Side-chain substitutions in a minibinder against a DUF86 domain-containing protein

The site on this DUF86 domain-containing protein, from the Patescibacteria group, poses a problem of mixed chemistry. Its largely helical surface sets hydrophobic side chains and glycines among lysines, an arginine and several acids, so a binder must cover nonpolar patches while accommodating charges of both signs.

Target sequence: MTAAKYTLATHLNHLRQFTKKQKEYQKKVSQKTFLTDEMAQDALLKSLERVLESVITISNMIIAEEDFKKPETKQNAFEILASEKVITKILSKKLEGVAGFRNILIHDYIDLNLKLAYRNAVKSMPVFDEFSKQIARHIKKS

Starting sequence of the 64-residue binder: MKELEYLDEVFEIILKELRKEYGDTMSEKQIKQKGHQLQFLLFIDDGSVEPKNAKELLKKYLKE

Computed backbone of the complex, before any changes:
Amino acid sequence: MTAAKYTLATHLNHLRQFTKKQKEYQKKVSQKTFLTDEMAQDALLKSLERVLESVITISNMIIAEEDFKKPETKQNAFEILASEKVITKILSKKLEGVAGFRNILIHDYIDLNLKLAYRNAVKSMPVFDEFSKQIARHIKKS
Amino acid sequence: MKELEYLDEVFEIILKELRKEYGDTMSEKQIKQKGHQLQFLLFIDDGSVEPKNAKELLKKYLKE
Repeated sequence: MTAAKYTLATHLNHLRQFTKKQKEYQKKVSQKTFLTDEMAQDALLKSLERVLESVITISNMIIAEEDFKKPETKQNAFEILASEKVITKILSKKLEGVAGFRNILIHDYIDLNLKLAYRNAVKSMPVFDEFSKQIARHIKKS
Repeated sequence: MKELEYLDEVFEIILKELRKEYGDTMSEKQIKQKGHQLQFLLFIDDGSVEPKNAKELLKKYLKE
């Protein structure tokens, strides 16, 4: 296993751990509790932030390691991965809001729509599981 | 190629609908933040979202 491949596999393992932790929090924290309990909000949203950041980091690592060239128009990391067939086009479309949402969690947390944030967290877990699966497949091929 | 403009087109449709629904009660910053949250949610639920279906798909997330 090359050093780049080993590093990517380590990041994938961290993503899986963060996703597992987020799912555990979602089992303990109902939407009602999330909307009213600031400690629960902080725990669930920080955990989600780690998942989102890990997804973006892995994507950028692959783009840099494979030396994928960006087109002249602005293209997000997930579109680049899909065009290079690292992930499916369907998956890349599901991920397109990730960077924008992650930036809200980091910079504008107090203005966040909490009902939507809870829905984002719950609905996104299968998407991140599929991302992990497709990245594992990429590591195996390369 | 239209890949990035396609994404931006859906986002602009979301913002247009949010301004119609919440323009009297939300700042432009708040509308854009809600827009990012809704775009993420729409794309998570349906990987086939595109400009021609975005308004219809958005209806289930808009305030009644």

All structures and outcomes here are computed, and none is measured in a laboratory. Each round modifies the parent, the best design so far, and is compared with it. Substitutions are always in the binder, whose second helix lies across the site.

Round 1 makes Glu3His at a loop residue that grazes target Glu79. The variant should bind about as well as the parent, which is retained. His3 brushes target Lys89 and Lys93 instead, and Phe40 reaches target Leu52. Position 3 seems too peripheral to matter much.

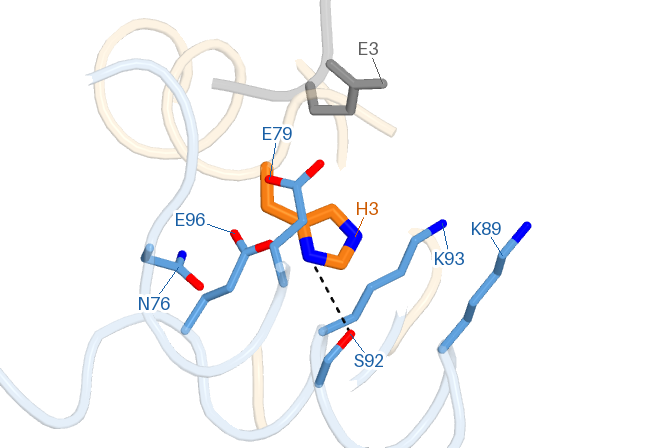
Glu3His (old side chain gray, new one orange) with target residues in blue, including Glu79, Lys89 and Lys93. These views use one predicted model apiece and draw its polar contacts as dashes; only those that persist from model to model count as bonds in the text.

Round 2 combines Leu7Thr, Lys29Glu and Phe40Thr. Leu7 rests on target Glu96, Lys29 pairs with target Asp108 and Asp111, and Phe40 lies against target Gly97, Val98, Phe101, Asn120 and Ser124. With these substitutions, predicted binding goes down, and the set is dropped. No reliable complex emerges. Losing the aromatic ring and placing an acid beside two aspartates are both plausible causes, but their effects cannot be separated.

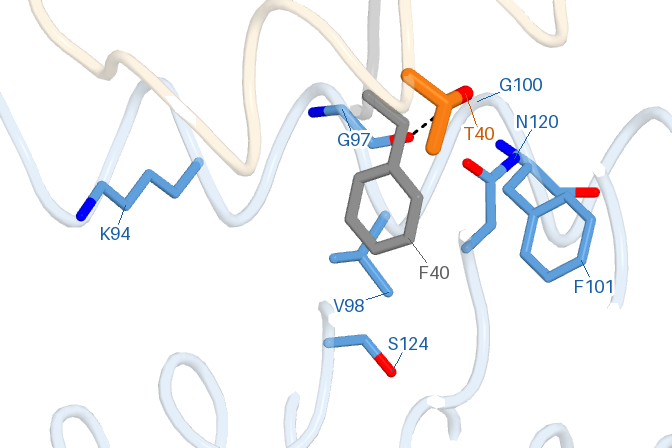
Phe40Thr with target Gly97, Val98, Phe101, Asn120 and Ser124.

Round 3 makes Leu41Ala, where the leucine contacts target Arg119 and Lys123. The variant is likely a better binder and becomes the parent. Ala41 makes only light contact, but Ile44 reaches target Asn120, Tyr61 meets target Arg119, and Asp45 moves its salt bridge from target Lys123 to Arg119. Gln33 gives up some contact with target Asp108. Removing bulk may let the neighbouring residues settle more favorably.

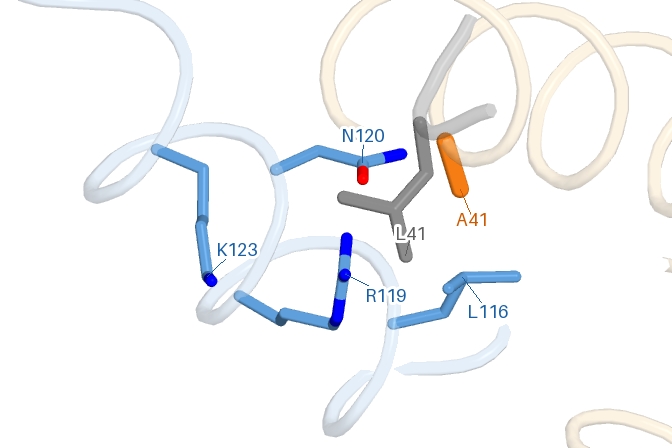
Leu41Ala with target Leu116, Arg119, Asn120 and Lys123.

Round 4 makes Gln33Ile, replacing a residue hydrogen-bonded to the backbone of target Asp108. The predicted effect is strongly favorable, and the substitution is carried forward. Ile33 sits against target Ile104, Asp108, Asp111 and Leu112. Phe40 extends to target Leu52 and Phe128, while Ile44 leaves Asn120. Covering the nonpolar isoleucine and leucine is apparently worth more than the hydrogen bond.

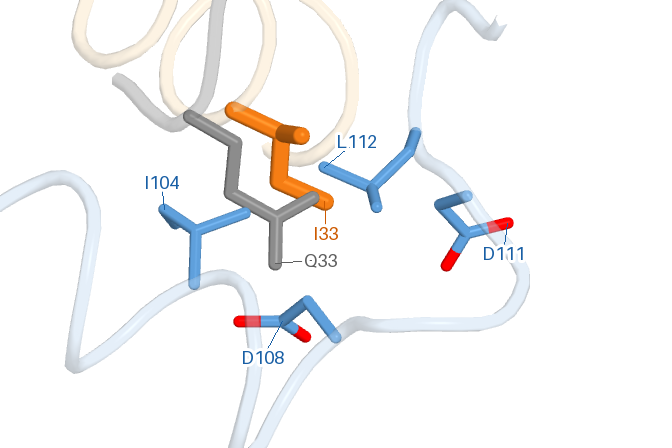
Gln33Ile with target Ile104, Asp108, Asp111 and Leu112.

Round 5 makes Gln39Tyr at a position with no persistent target contact. Modelled affinity hardly moves, so the parent stands. The ring lies over target Glu96 and Gly97, but this added contact brings no evident benefit.

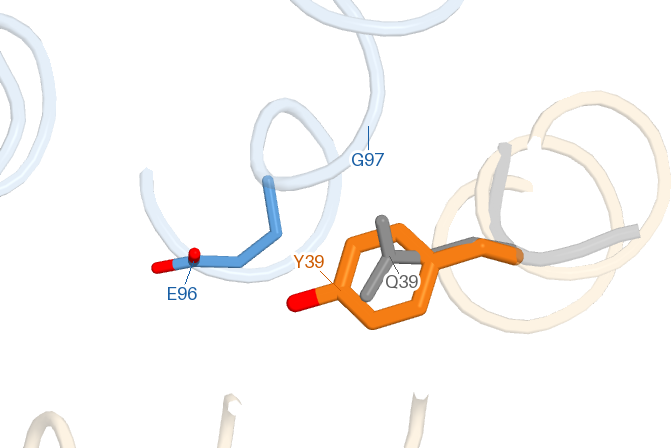
Gln39Tyr with target Glu96 and Gly97.

Round 6 makes Leu7Glu, in the loop beside target Glu96. The variant should bind much as the parent does and is not adopted. Glu7 still touches Glu96 despite their like charges, perhaps because water screens the repulsion in a flexible loop.

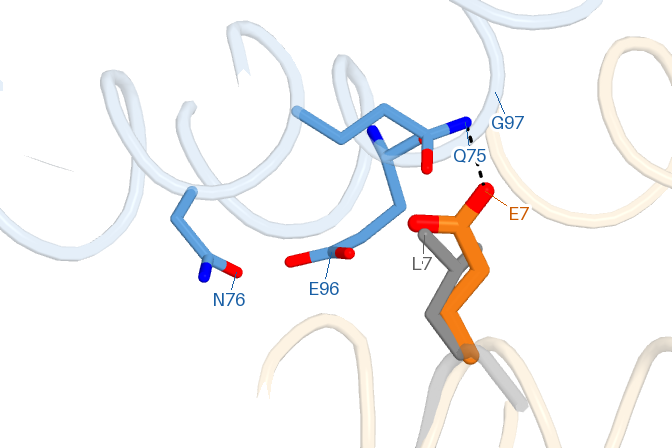
Leu7Glu with target Gln75, Asn76, Glu96 and Gly97.

Round 7 combines His36Trp, Ala41Asn and Ile44Tyr. His36 contacts target Gly100 and Ile104, Ala41 skims target Leu116, Arg119 and Asn120, and Ile44 meets target Lys123, Ser124 and Val127. Predicted binding falls sharply, and all three are discarded. The complex has no dependable arrangement. Each side chain grows, so crowding is a reasonable explanation, though no single substitution can be blamed.

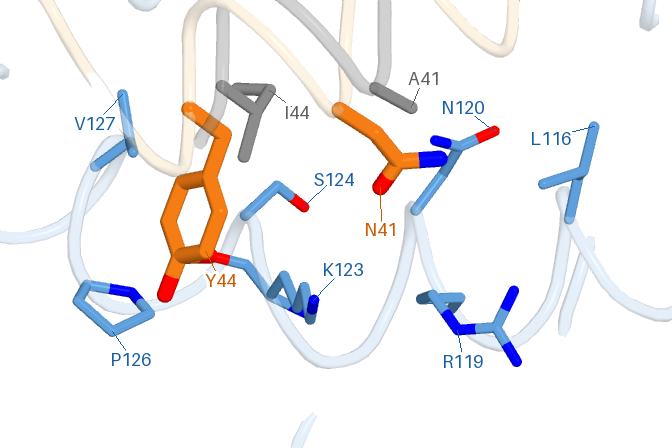
Ile44Tyr and Ala41Asn with target Leu116, Arg119, Asn120, Lys123, Ser124 and Val127.

Round 8 makes Tyr6Phe at a loop residue lacking any lasting target contact. The variant is likely on par with the parent, which remains. Phe6 also stays clear, suggesting that the hydroxyl has no role at the interface.

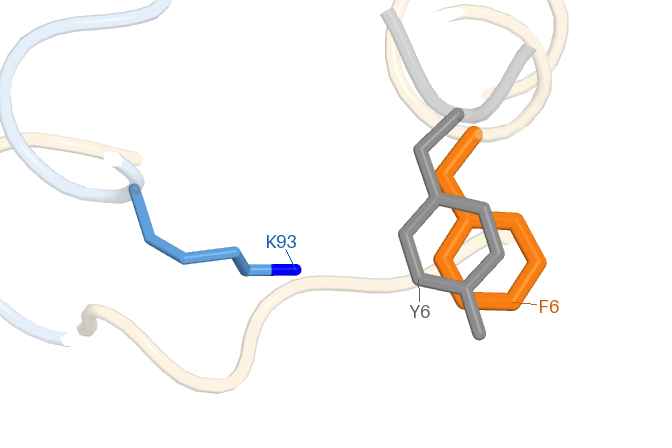
Tyr6Phe with target Lys93.

Round 9 makes Gly47Thr, where a loop glycine lightly touches target Lys93 and Lys94. The computed effect is unfavorable, and glycine is kept. Thr47 presses against both lysines and forms a backbone hydrogen bond to Lys93. However, Ile33, His36 and Gln37 lose target Leu112, Gly100 and Phe101, respectively. The new contact may shift the helix at the expense of more useful packing.

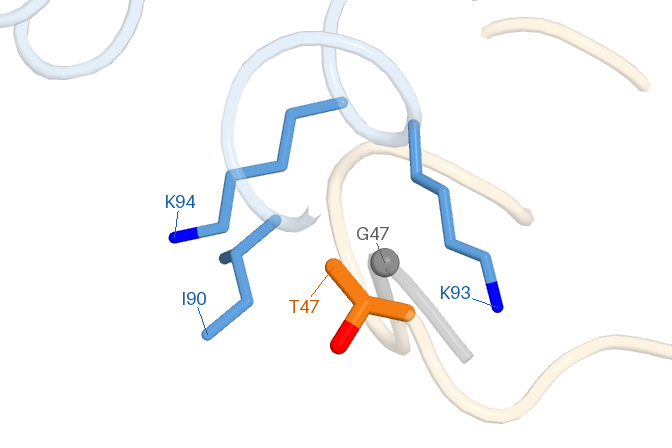
Gly47Thr with target Ile90, Lys93 and Lys94.

Round 10 makes Leu7Ile, again altering the residue against target Glu96. Expected affinity is essentially unchanged, as is the parent. Ile7 holds no consistent contact, which implies that the leucine's packing is dispensable.

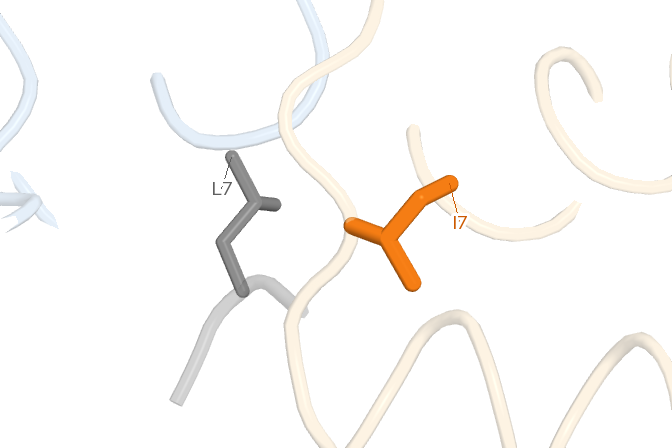
Leu7Ile with the old binder overlaid on the new pose and no target residue near enough to draw.

Round 11 makes Ile44Ser, at the contact with target Lys123, Ser124 and Val127. The variant should bind less tightly than the parent and is set aside. Ser44 only grazes target Lys94 and Val127, while Ile33 loses target Leu112 and Phe40 loses target Leu52. A small polar group probably cannot replace the nonpolar surface that seats this end of the helix.

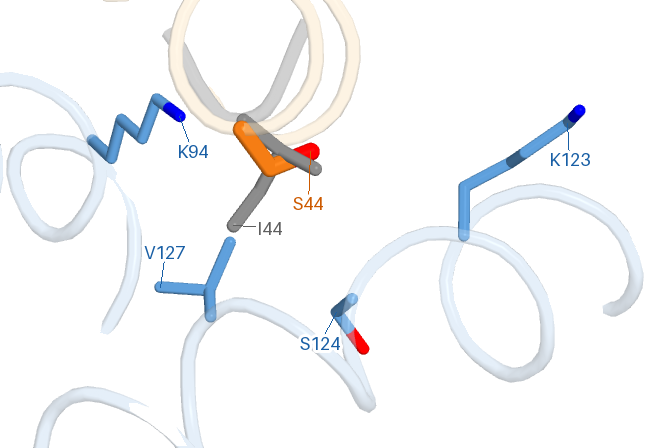
Ile44Ser with target Lys94, Lys123, Ser124 and Val127.

Round 12 combines Leu4Ser, Leu7Lys and Ile44Glu. Leu4 brushes target Thr73 and Gln75, Leu7 touches target Glu96, and Ile44 covers target Lys123, Ser124 and Val127. Predicted binding drops steeply, and the set is rejected. Ser4 skims target Glu79, Lys7 stays on Glu96, and Glu44 forms a salt bridge with target Arg119 but leaves Val127. Phe40 loses target Leu52, and Phe43 loses target Lys93 and Lys94. Given the serine result, removing Ile44 is the leading suspect, although this round does not isolate it.

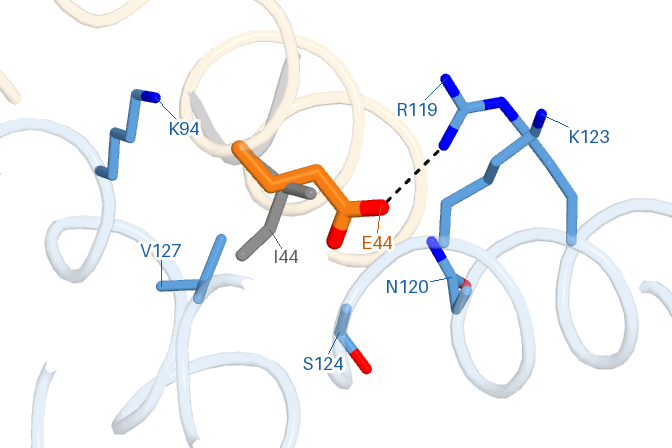
Ile44Glu with target Arg119, Lys123, Ser124 and Val127.

Round 13 makes Leu7Arg, opposite target Glu96. The variant is likely comparable to the parent and is not taken up. Arg7 forms a salt bridge with Glu96, yet acidic, basic and nonpolar residues fare alike here, as might be expected of an exposed edge.

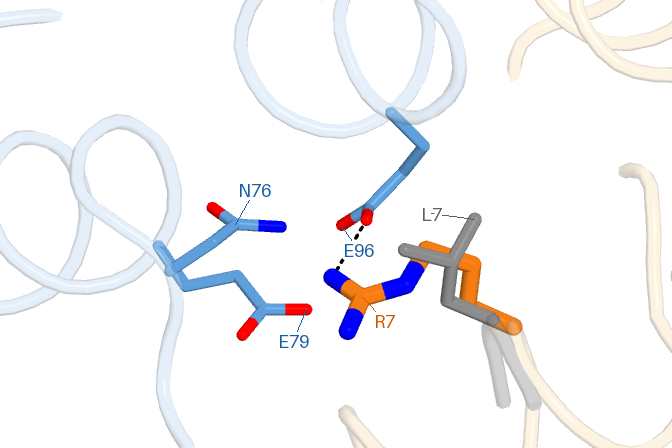
Leu7Arg with target Asn76, Glu79 and Glu96.

Round 14 combines Lys34Tyr, Gln39Tyr and Phe43Lys. Lys34 grazes target Asn113, Gln39 has no regular partner, and Phe43 lies on target Lys93, Lys94 and Glu96. The predicted effect is favorable, and all three enter the parent. Tyr34 packs against target Asn113 and Leu116, Tyr39 covers target Glu96 and Gly97, and Lys43 keeps contact with Lys94 while forming a salt bridge with Glu96. Ile33 loses target Leu112, and Val49 loses a backbone hydrogen bond to Lys93. Since Gln39Tyr alone is neutral, the gain probably involves the packing at 34, the charge pair at 43, or their interplay with Tyr39.

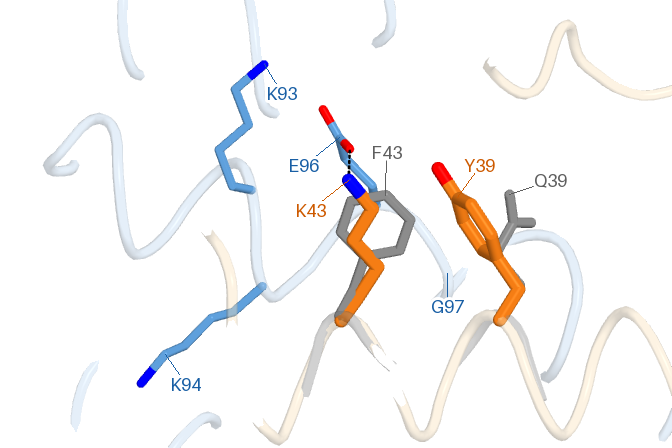
Phe43Lys and Gln39Tyr with target Lys93, Lys94, Glu96 and Gly97.

Round 15 makes Asp8Ser, replacing a loop acid close to the like charge of target Glu96. Modelled affinity stays level, and Asp8 remains. Ser8 has no stable contact, while Ile33 regains target Leu112, Gln37 reaches target Ile104, and Tyr39 hydrogen-bonds to Glu96. These additions do not explain the flat result, but the repulsion appears to cost little.

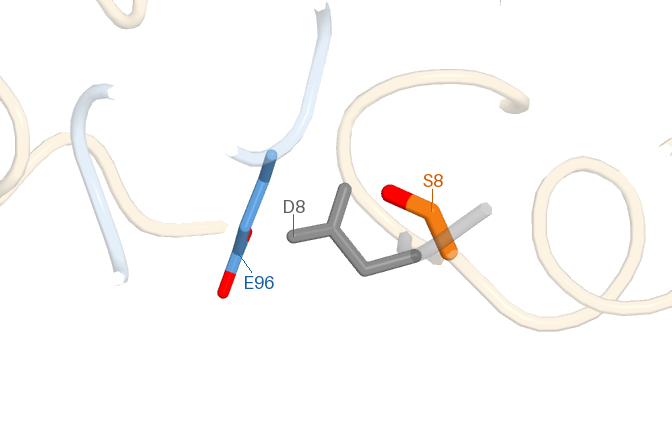
Asp8Ser with target Glu96.

Round 16 makes Lys32Ile at a helix position that does not engage the target. The variant should match the parent in affinity and is not retained. Ile32 likewise finds no partner, so its hydrophobic surface presumably goes unused.

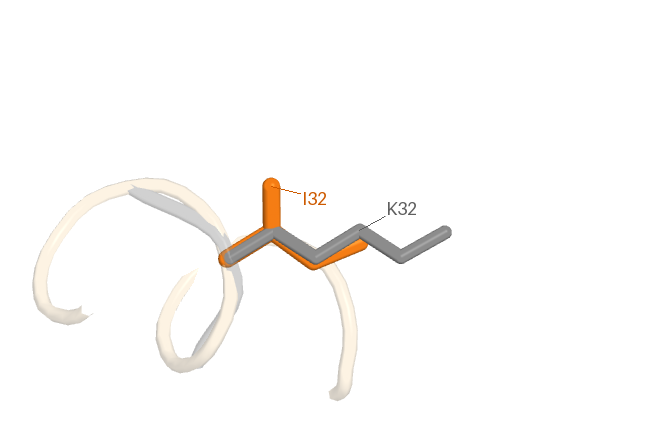
Lys32Ile, with no target residue within drawing range.

Round 17 makes Tyr61Glu in the third helix, where the ring rests on target Arg119. Predicted binding holds steady, and the parent is kept. Glu61 forms a salt bridge and a backbone hydrogen bond with Arg119, and Ile33 recovers target Leu112. Asp45 loses its own bridge to the arginine, so one charge pair may simply replace another.

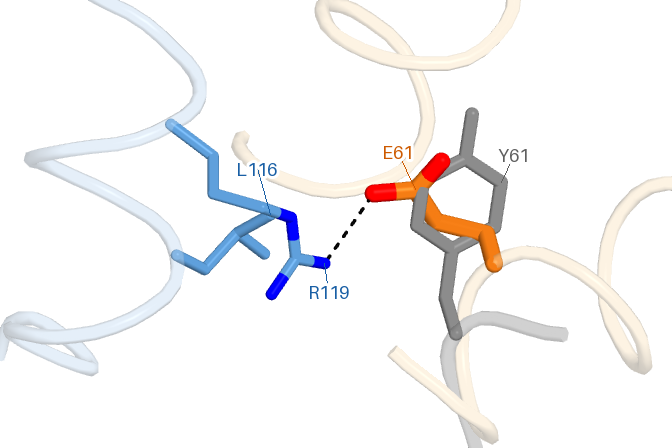
Tyr61Glu with target Leu116 and Arg119.

Round 18 makes Asp45Glu, at the salt bridge with target Arg119. The variant is likely equivalent to the parent and is not adopted. Glu45 preserves the bridge and also touches target Lys123, suggesting that either acid can serve.

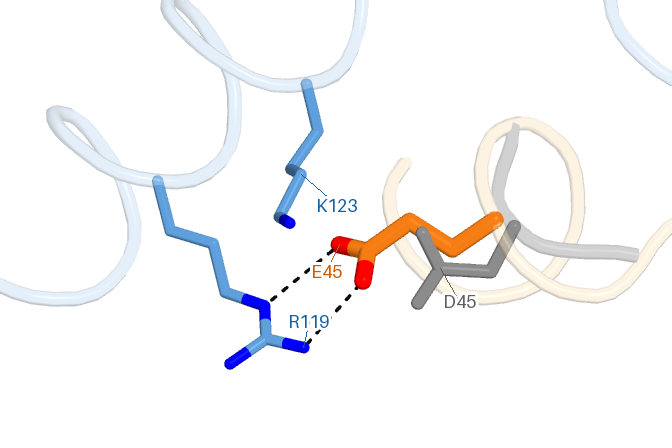
Asp45Glu with target Arg119 and Lys123.

The best design overall is the product of round 14, carrying Gln33Ile, Lys34Tyr, Gln39Tyr, Leu41Ala and Phe43Lys. It is predicted to bind far better than the starting design, with a confidently modelled interface.

Final sequence: MKELEYLDEVFEIILKELRKEYGDTMSEKQIKIYGHQLYFALKIDDGSVEPKNAKELLKKYLKE

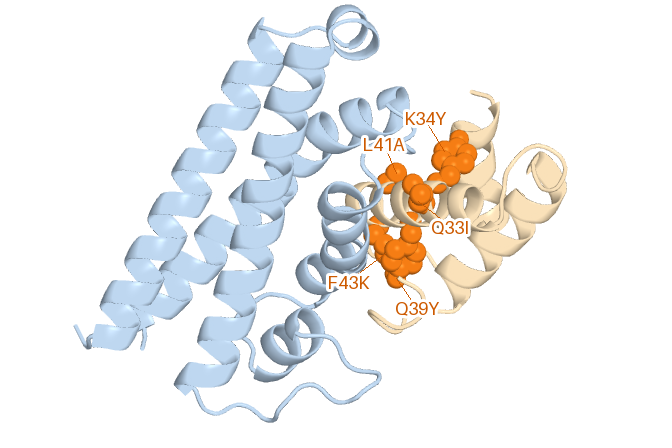
The final complex, with the target pale blue, the binder pale orange, and side chains that differ from the start as orange spheres.

The predictions favor a binder whose second helix lays nonpolar side chains along the site. The clearest preferences are isoleucine at 33, by target Ile104, a small residue at 41, and isoleucine at 44, against target Val127. Between them, Phe40 lies among target Gly97, Val98, Phe101 and Phe128, and Gln37 hydrogen-bonds to target Asn113 and Asn120, though neither is tested alone. Tyr34, Tyr39 and Lys43 are favored as a group. In the modelled complex, Lys29, Lys43 and an acid at 45 complement target Asp108, Glu96 and Arg119, respectively.

The predictions argue against polar replacements for Ile44, threonine in place of Gly47, enlarging positions 36, 41 and 44 together, and shrinking Phe40 while reversing the charge at 29. The changes tried at positions 3, 6, 7, 8, 32 and 61 make little computed difference, and added contacts at the edge appear to offer less than preserving the packing along the helix.